Target, head decoration protein: MAYLNPRVLDLGLNVLVTETTRLHYCSDEPTTYAQAVSLSLGSKASPTIGAPVDRTPSGRKVTVAAVANGAATGAGSITHYALVDATNSRLLATRETAAAKAVATGDTITSAAFDVGIPGAGGA

Starting minibinder: MSDVEEAKLLVKAIDELIKKGMSKEQVMNYHLAVMGFAKEARKKDDKELMEVAEQAHRRLKENYGIQ

Folding the sequences together gives this model.
Amino acid sequence: MAYLNPRVLDLGLNVLVTETTRLHYCSDEPTTYAQAVSLSLGSKASPTIGAPVDRTPSGRKVTVAAVANGAATGAGSITHYALVDATNSRLLATRETAAAKAVATGDTITSAAFDVGIPGAGGA
Amino acid sequence: MSDVEEAKLLVKAIDELIKKGMSKEQVMNYHLAVMGFAKEARKKDDKELMEVAEQAHRRLKENYGIQ
């Protein structure tokens, strides 16, 4: 049976807390940093990400705070969040949005808070 | 427990998850944990910890094609 000390999960999640430089609002799921940029319809610099806390039913998580002032740079339908480290050109994490959101260039983008979690050994 | 011992448990956890099949989200999240250990190893100049972190990275790379 796999065992994951919460400290192990937190080392990973703290990469998000300390190294994320930008939240991209993407029109599809990026799998690379280059894709997170090319698929981006807009972004928010230096998003606020809280420290790791317990996740239900297992593991640890961080929460990306709600954004009131993201800036759309393209038109299309936002379907994914991407957290990136632009300094080192790394894609750190993605999440599917709860619902697709249409934007046009120049729009202000708002987004609800969302979690990025690492489940414990139980897998849920 | 030392950082090296904890990183070895991460390798073991990844091996168990590979047996079940990891989702894309799991692969990304466990790759994030591996990056966290690699960062810690570089910060402390801990060669043994780096070797174990590279072991964990290799598991994910070989089974799921991550970079």
């Amino acid at each position: 049976m796999a065992y994951l000390n919460p400290r192990v999960l937190d080392l990973g999640l703290n990469v998000l807390v300390t190294e994320t430089t930008r939240l991209h609002y993407c029109s599809d799921e990026p799998t690379t940093y280059a894709q997170a940029v090319s698929l981006s319809l807009g972004s928010k610099a230096s998003p606020t990400i809280g420290a790791p806390v317990d996740r239900t039913p297992s593991g640890r998580k961080v929460t990306v705070a709600a954004v009131a002032n993201g800036a759309a740079t393209g038109a299309g339908s936002i379907t994914h969040y991407a957290l990136v480290d632009a300094t080192n050109s790394r894609l750190l994490a993605t999440r599917e949005t709860a619902a697709a959101k249409a934007v046009a260039t120049g729009d202000t983008i708002t987004s609800a808070a969302f979690d990025v979690g690492i489940p414990g050994a139980g897998g849920a | 427990m030392s950082d090296v011992e904890e990183a070895k448990l991460l390798v073991k956890a990844i091996d168990e998850l590979i047996k079940k099949g990891m989702s894309k989200e799991q692969v990304m999240n466990y790759h994030l944990a591996v990056m966290g250990f690699a960062k810690e190893a570089r910060k402390k100049d801990d060669k043994e910890l780096m070797e174990v972190a590279e072991q964990a990275h290799r598991r994910l790379k070989e089974n799921y094609g991550i970079q």

All structures and effects on binding here were computed predictions, presumably reasonable guesses, and none was measured.

## Candidate 1

The starting design was the first template, the best design so far on which changes were made. It received isoleucine in place of Leu10 and asparagine in place of Ala13 on helix 1, and tryptophan in place of Phe37 on helix 2. Leu10 and Ala13 had grazed target Leu4 and Tyr3, respectively, while Phe37 had rested against target Val8 and Leu11.

For predicted binding, the combination was very harmful. No reliable bound arrangement emerged, and the template was kept. Tryptophan may have been too bulky for that hydrophobic patch, but no single change could be blamed.

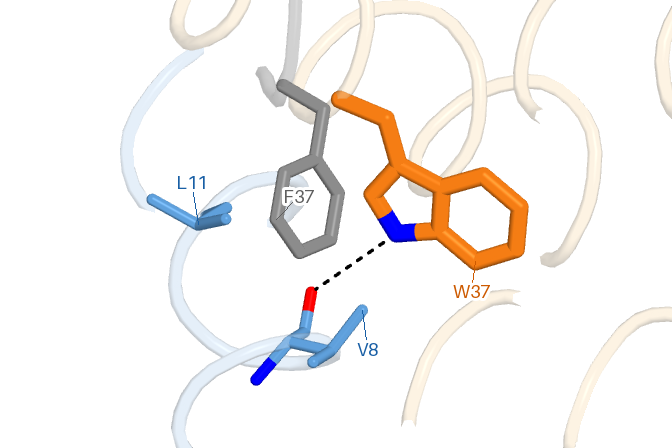
Tryptophan (orange) in place of binder Phe37 (gray), with target Val8 and Leu11 (blue). In every panel, a dashed line is a polar contact in that particular model; a bond that most other predictions lack is treated as absent in the text.

## Candidate 2

Valine went in place of Glu16, a helix 1 residue that had lightly brushed target Met1.

The change compromised predicted affinity and was dropped. The binder could no longer be placed with confidence. So faint a contact hardly explained the loss, though valine's lower preference for helices may have contributed.

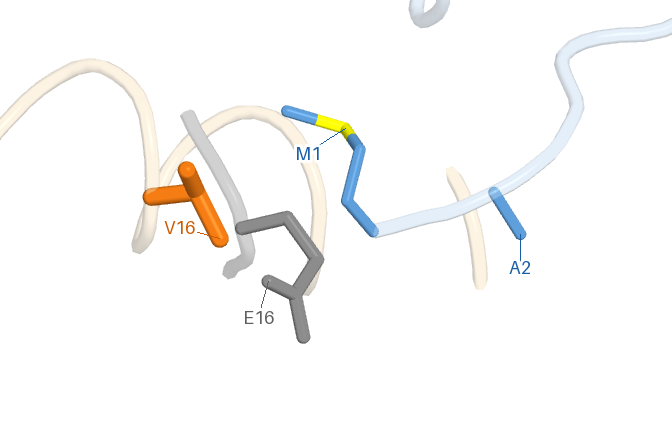
Valine in place of binder Glu16, with target Met1 and Ala2.

## Candidate 3

This candidate had isoleucine in place of Met28 on helix 2, where the methionine had lain against target Ala93 and Thr94.

Set against the template, it was a weaker binder in the prediction and was not kept. Its position on the target was uncertain. Isoleucine is also hydrophobic, but it branches near the backbone and may have lacked methionine's flexible reach.

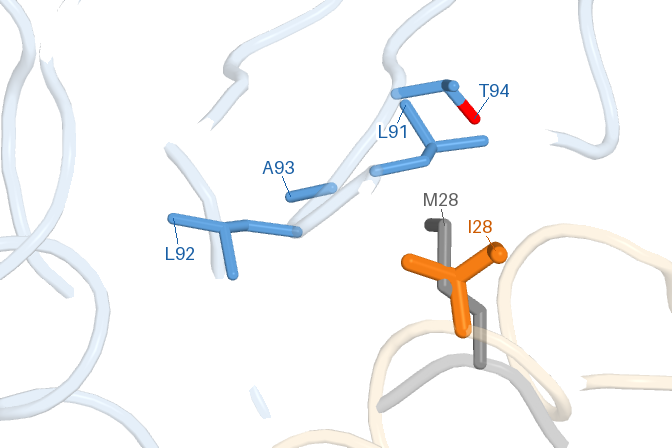
Isoleucine in place of binder Met28, with target Leu91, Leu92, Ala93 and Thr94.

## Candidate 4

Phenylalanine was put in place of Leu32 on helix 2. The leucine had nestled against Gly12, Val15 and Leu16 on a target helix.

With this change, the binder was predicted to hold the target far more loosely, and the template stayed. No dependable complex was modelled. Target Gly12, having no side chain, probably left a shallow hollow that fitted leucine better than a rigid ring.

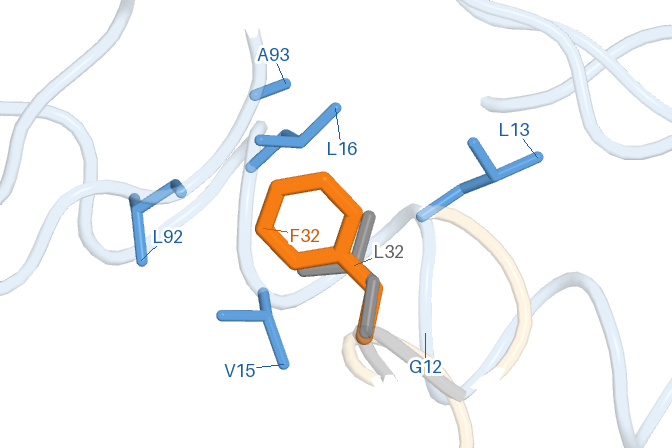
Phenylalanine in place of binder Leu32, overlaid on the template's pose, with target residues including Gly12, Val15 and Leu16.

## Candidate 5

Phenylalanine in place of Tyr30 removed the hydroxyl from a helix 2 side chain that had leaned on target Leu4.

Bearing this substitution, the binder was expected to bind much less strongly, and the candidate was set aside. It had no clear placement on the target. The contacts did not explain this, since phenylalanine retains a ring that can pack against leucine.

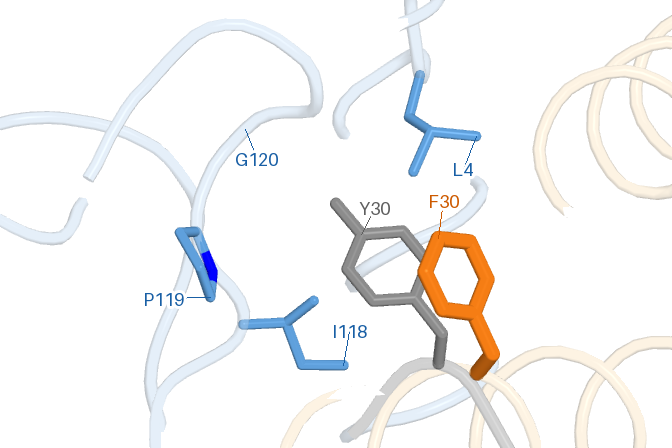
Phenylalanine in place of binder Tyr30, with target Leu4, Ile118, Pro119 and Gly120.

## Candidate 6

Helix 2 received glutamine in place of Asn29, alanine in place of Leu32 and tyrosine in place of Phe37. On the target, Asn29 had contacted Ile118, Leu32 had covered Gly12, Val15 and Leu16, and Phe37 had met Val8 and Leu11.

For modelled binding, these changes were very harmful, and none was kept. The bound arrangement became unreliable. Alanine probably gave up much of leucine's hydrophobic packing, although its effect was not isolated.

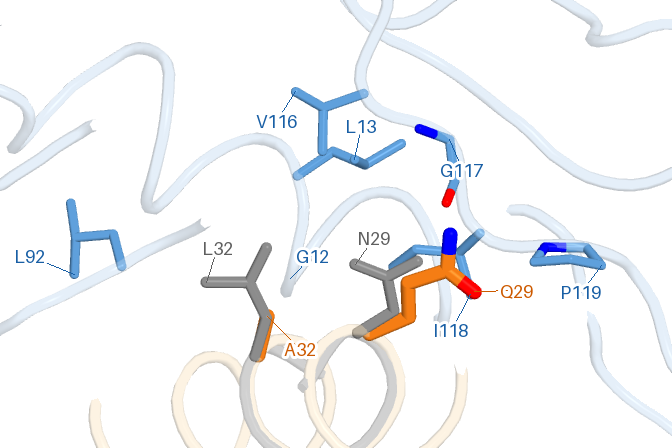
Glutamine and alanine in place of binder Asn29 and Leu32, overlaid on the template's pose, with target residues including Gly12, Leu92 and Ile118.

## Candidate 7

Glutamine went in place of Ala33 on helix 2, which had only just reached target Val8 and Gly12.

The mutation severely compromised computed affinity and was discarded. No convincing placement was found. Alanine's light contact may have marked a tight space between helices, with little room for a long polar side chain.

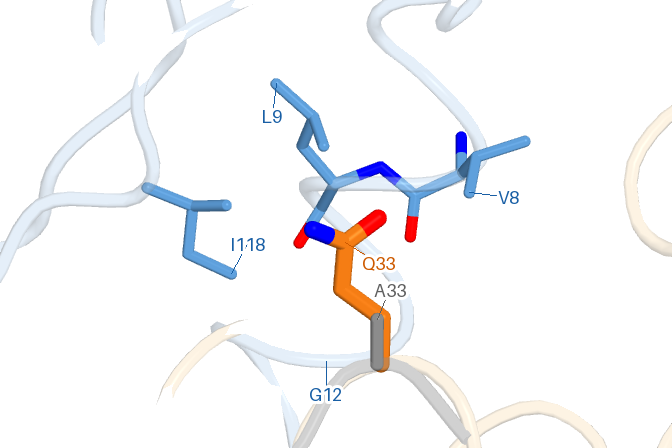
Glutamine in place of binder Ala33, overlaid on the template's pose, with target Val8, Leu9, Gly12 and Ile118.

## Candidate 8

Glutamate in place of Gln26 added a negative charge to helix 2, at a position with no lasting target contact.

Set against the template, the variant was predicted to be a roughly equivalent binder, so the template remained. Glutamate formed no steady contact either, which probably explained why the charge mattered little.

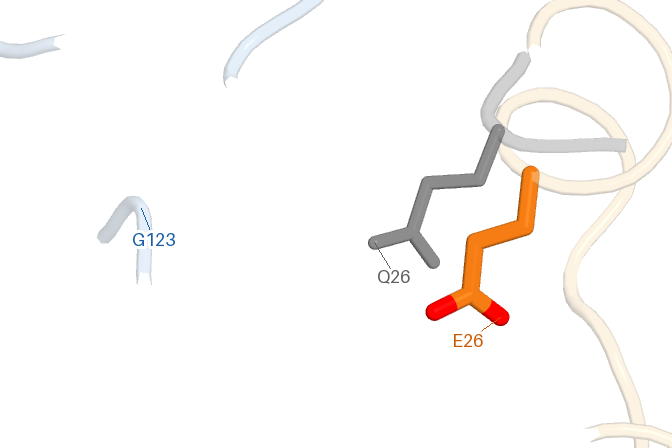
Glutamate in place of binder Gln26, with target Gly123.

## Candidate 9

Arginine was put in place of Leu9 on helix 1. The leucine had not consistently touched the target.

With this change, the binder was predicted to hold the target more tightly, and it became the template. Arg9 brushed target Tyr3 and Leu4, while binder Glu6 lost its salt bridge to target Arg7. A long side chain with a charged tip may have suited this edge of the interface better than leucine, but such light contacts explained the gain only partly.

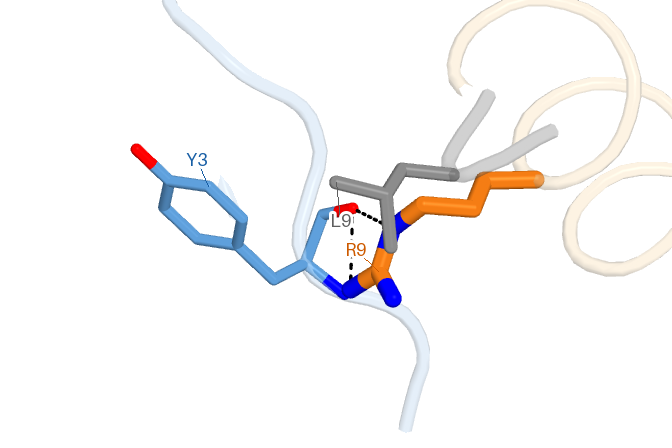
Arginine in place of binder Leu9, with target Tyr3.

## Candidate 10

The template, now carrying Arg9, received tyrosine in place of Lys39 on helix 2. The lysine had formed a hydrogen bond to target Thr18 and a salt bridge with target Glu19.

Bearing tyrosine, the binder was expected to bind far less strongly, and the change was dropped. The modelled complex was uncertain. A neutral ring cannot pair charges with glutamate, so losing the salt bridge was a likely cause.

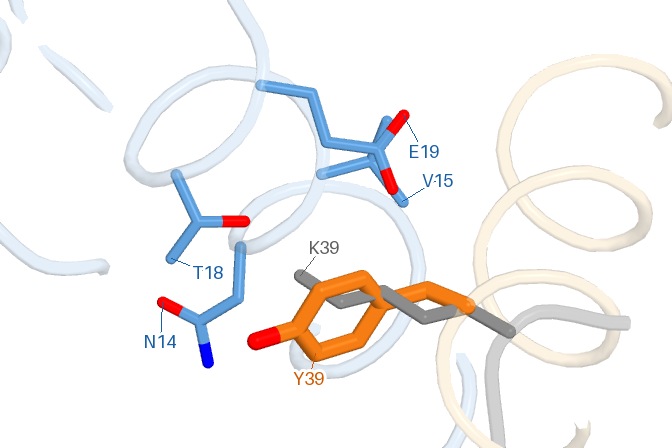
Tyrosine in place of binder Lys39, with target Asn14, Val15, Thr18 and Glu19.

## Candidate 11

Tyrosine went in place of Gly36, where helix 2 had made glancing contact with target Leu11, Gly12 and Val15.

For predicted binding, this was very harmful, and the template was retained. The binder found no trustworthy position. Glycine probably let the binder and target helices approach closely, whereas a ring would have wedged them apart.

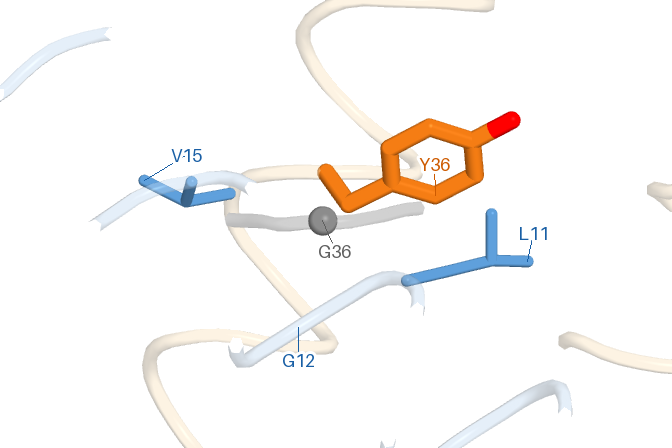
Tyrosine in place of binder Gly36, with target Leu11, Gly12 and Val15.

## Candidate 12

This candidate had arginine in place of Glu6, glutamate in place of Arg9 and tyrosine in place of Phe37. In the template, Glu6 had rested on target Asn5 and Val8, Arg9 had skimmed target Tyr3 and Leu4, and Phe37 had covered target Val8 and Leu11.

Together the changes compromised predicted affinity and were not kept. Glu9 and Tyr37 retained their predecessors' contacts. Arg6 still met target Asn5 and Val8, but also lay against target Arg7. Repulsion between the two arginines was a plausible cause, though the other changes could have contributed.

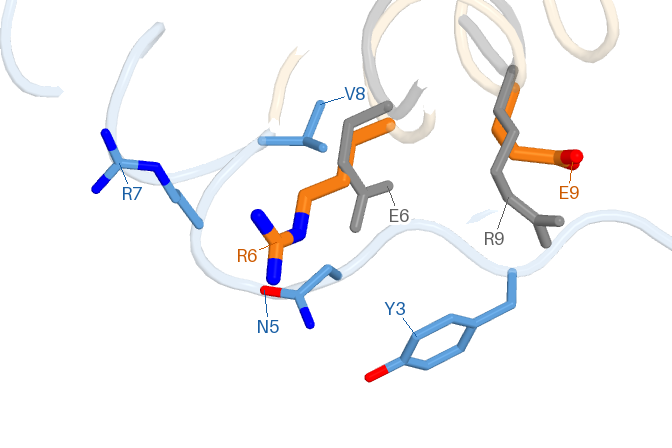
Arginine and glutamate in place of binder Glu6 and Arg9, with target Tyr3, Asn5, Arg7 and Val8.

## Candidate 13

The binder received isoleucine in place of Ala13, phenylalanine in place of Leu32 and valine in place of Phe37. Ala13 had no persistent target contact in this template. Leu32 had sat against target Gly12, Leu13, Val15 and Leu16, and Phe37 against target Val8 and Leu11.

Compared with the template, this was a far weaker binder in the prediction and was discarded. Its placement was unresolved. Phe32 had been damaging alone and may have sufficed here, while the smaller Val37 could have lost further packing.

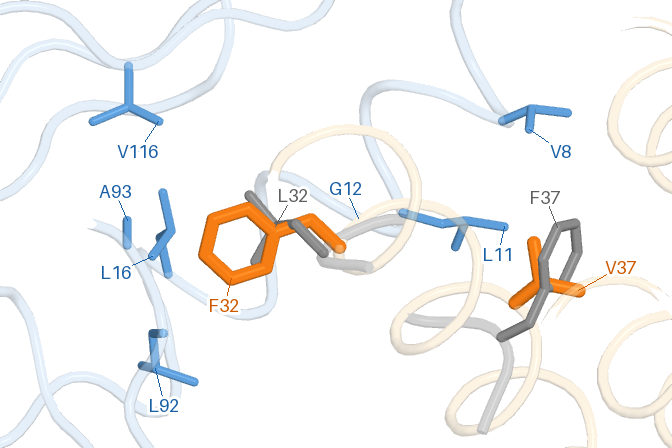
Phenylalanine and valine in place of binder Leu32 and Phe37, with target residues including Val8, Leu11, Gly12 and Leu16.

## Candidate 14

Proline was put in place of Leu10, which had made slight contact with target Leu4 from helix 1.

This binder was modelled as holding the target far more loosely, and the template stood. No reliable complex emerged. Proline lacks the backbone hydrogen that helical hydrogen bonding needs, so it probably distorted helix 1.

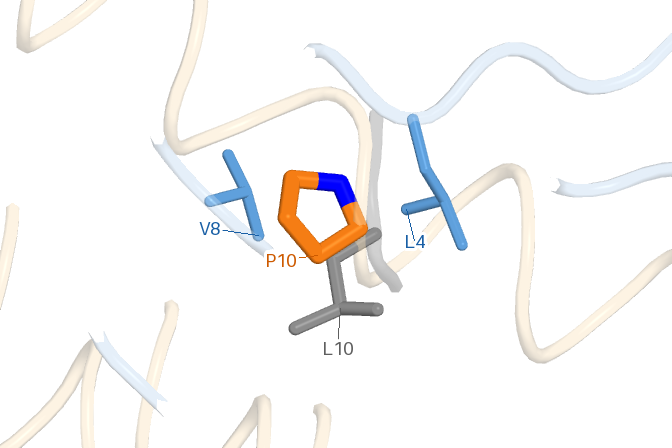
Proline in place of binder Leu10, with target Leu4 and Val8.

## Candidate 15

Leucine went in place of Gly36, the helix 2 residue that had grazed target Leu11, Gly12 and Val15.

Bearing leucine, the binder was predicted to bind much less strongly, and glycine was kept. The bound position was again doubtful. With both an aromatic and an aliphatic side chain disfavored, lack of space seemed the likeliest explanation, despite the hydrophobic surroundings.

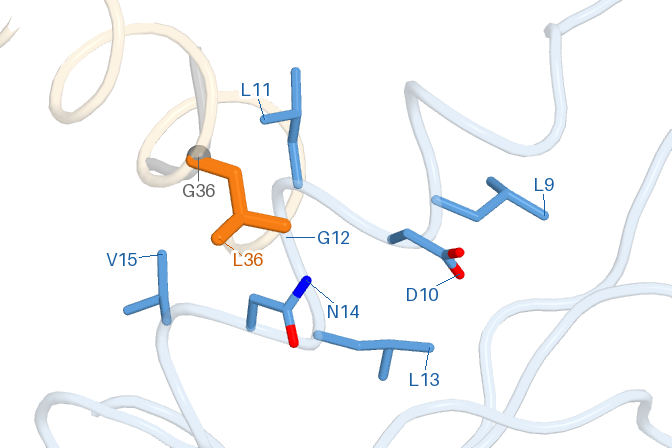
Leucine in place of binder Gly36, overlaid on the template's pose, with target Leu9 through Val15.

## Candidate 16

Helix 2 received arginine in place of Lys24, phenylalanine in place of Tyr30 and methionine in place of Ala38. Lys24 had formed a salt bridge with target Glu29, Tyr30 had rested on target Leu4, and Ala38 had made no steady target contact.

For predicted binding, the combination was highly beneficial, and it became the template. Arg24 lay against target Thr31 and hydrogen bonded to its backbone. Phe30 only brushed target Leu4, and Met38 had no lasting target contact. Binder Met28 lost its packing against target Ala93 and gained Leu91 and Leu92.

The new hydrogen bond and shifted packing may have seated helix 2 better, but no change could be credited individually. Phe30 had been very harmful alone in the starting design, so its effect apparently depended on the rest of the binder.

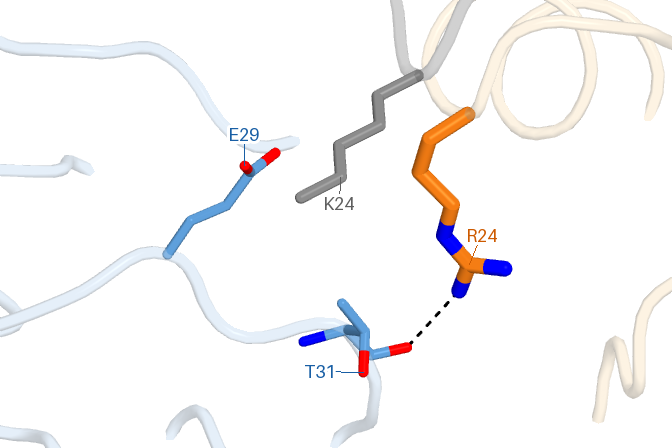
Arginine in place of binder Lys24, with target Glu29 and Thr31.

## Candidate 17

The new template received lysine in place of Met35 on helix 2, where methionine had touched both Val15 on a target helix and Leu92 on a target strand.

The mutation sharply compromised expected affinity and was dropped. The binder could not be positioned reliably. Lysine is similarly long and flexible, but burying its charge between two hydrophobic residues was probably costly.

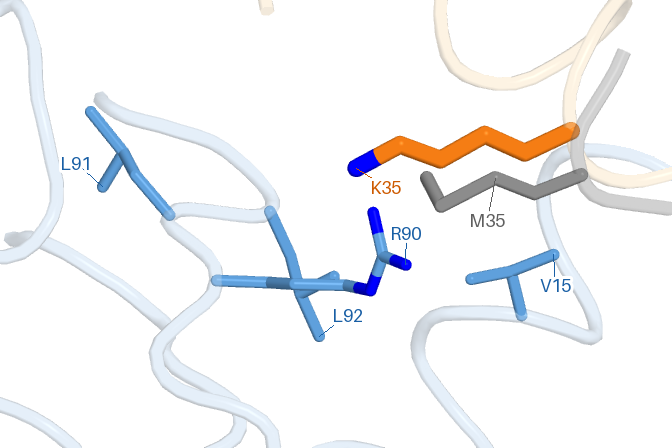
Lysine in place of binder Met35, with target Val15, Arg90, Leu91 and Leu92.

## Candidate 18

This candidate had aspartate in place of Asn29 and proline in place of Glu40 on helix 2, with methionine in place of the terminal Gln67. Asn29 had leaned on target Ile118, and Glu40 had grazed target Leu11. Gln67 had faint contacts with target Thr32, Tyr33 and Ser89 through Leu91.

Set against the template, it was predicted to be a far weaker binder and was not kept. No dependable arrangement was found. Proline may have disrupted the main binding helix, and aspartate may have put a charge against a hydrophobic residue, but the effects were not separable.

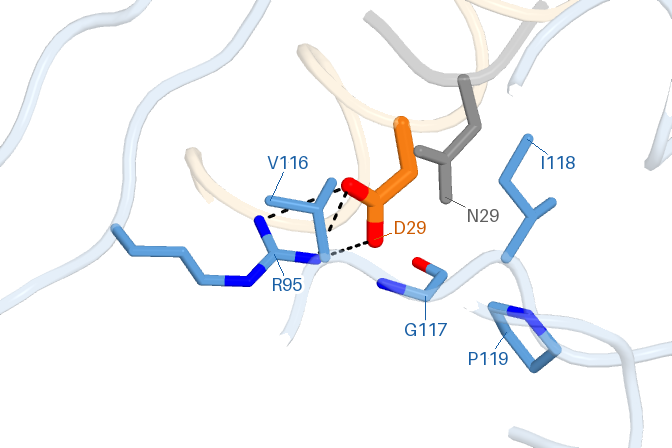
Aspartate in place of binder Asn29, with target Arg95 and Val116 through Pro119.

## The best design and what the target favored

Candidate 16 was the best overall, with a confidently modelled interface and far better predicted binding than the start. It carried arginine in place of both Leu9 and Lys24, phenylalanine in place of Tyr30 and methionine in place of Ala38.

Final sequence: MSDVEEAKRLVKAIDELIKKGMSREQVMNFHLAVMGFMKEARKKDDKELMEVAEQAHRRLKENYGIQ

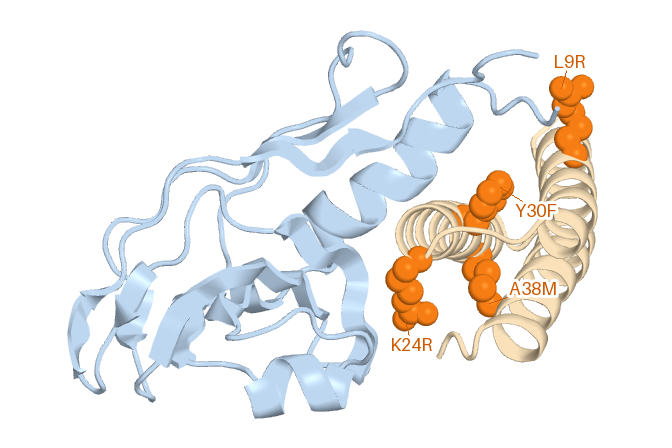
The whole final complex, with the target pale blue, the binder pale orange and side chains that differ from the start as orange spheres.

The predictions favored a closely fitted hydrophobic face on binder helix 2: Met28 against target Leu91 and Leu92, Leu32 against target Gly12, Val15 and Leu16, Met35 against target Val15 and Leu92, and Phe37 against target Val8 and Leu11. Small residues at binder positions 33 and 36 appeared to permit that close approach. Binder Leu10 and Asn29 added packing against target Leu4 and Ile118, respectively.

Around this core, the favored design had complementary polar groups. Binder Lys39 paired with target Thr18 and Glu19, and arginine was preferred to leucine at binder position 9. Binder Glu6 and Arg24 hydrogen bonded to target Asn5 and Thr31, and binder Asp3 and Glu25 formed salt bridges with target Arg7 and Arg95, although none of these four was tested alone.

On the binder, the predictions argued against bulk at positions 33 and 36, phenylalanine at 32, isoleucine at 28, a positive charge at 35 and loss of the charge at 39. They also disfavored proline within the helices and, less certainly, a positive charge beside target Arg7.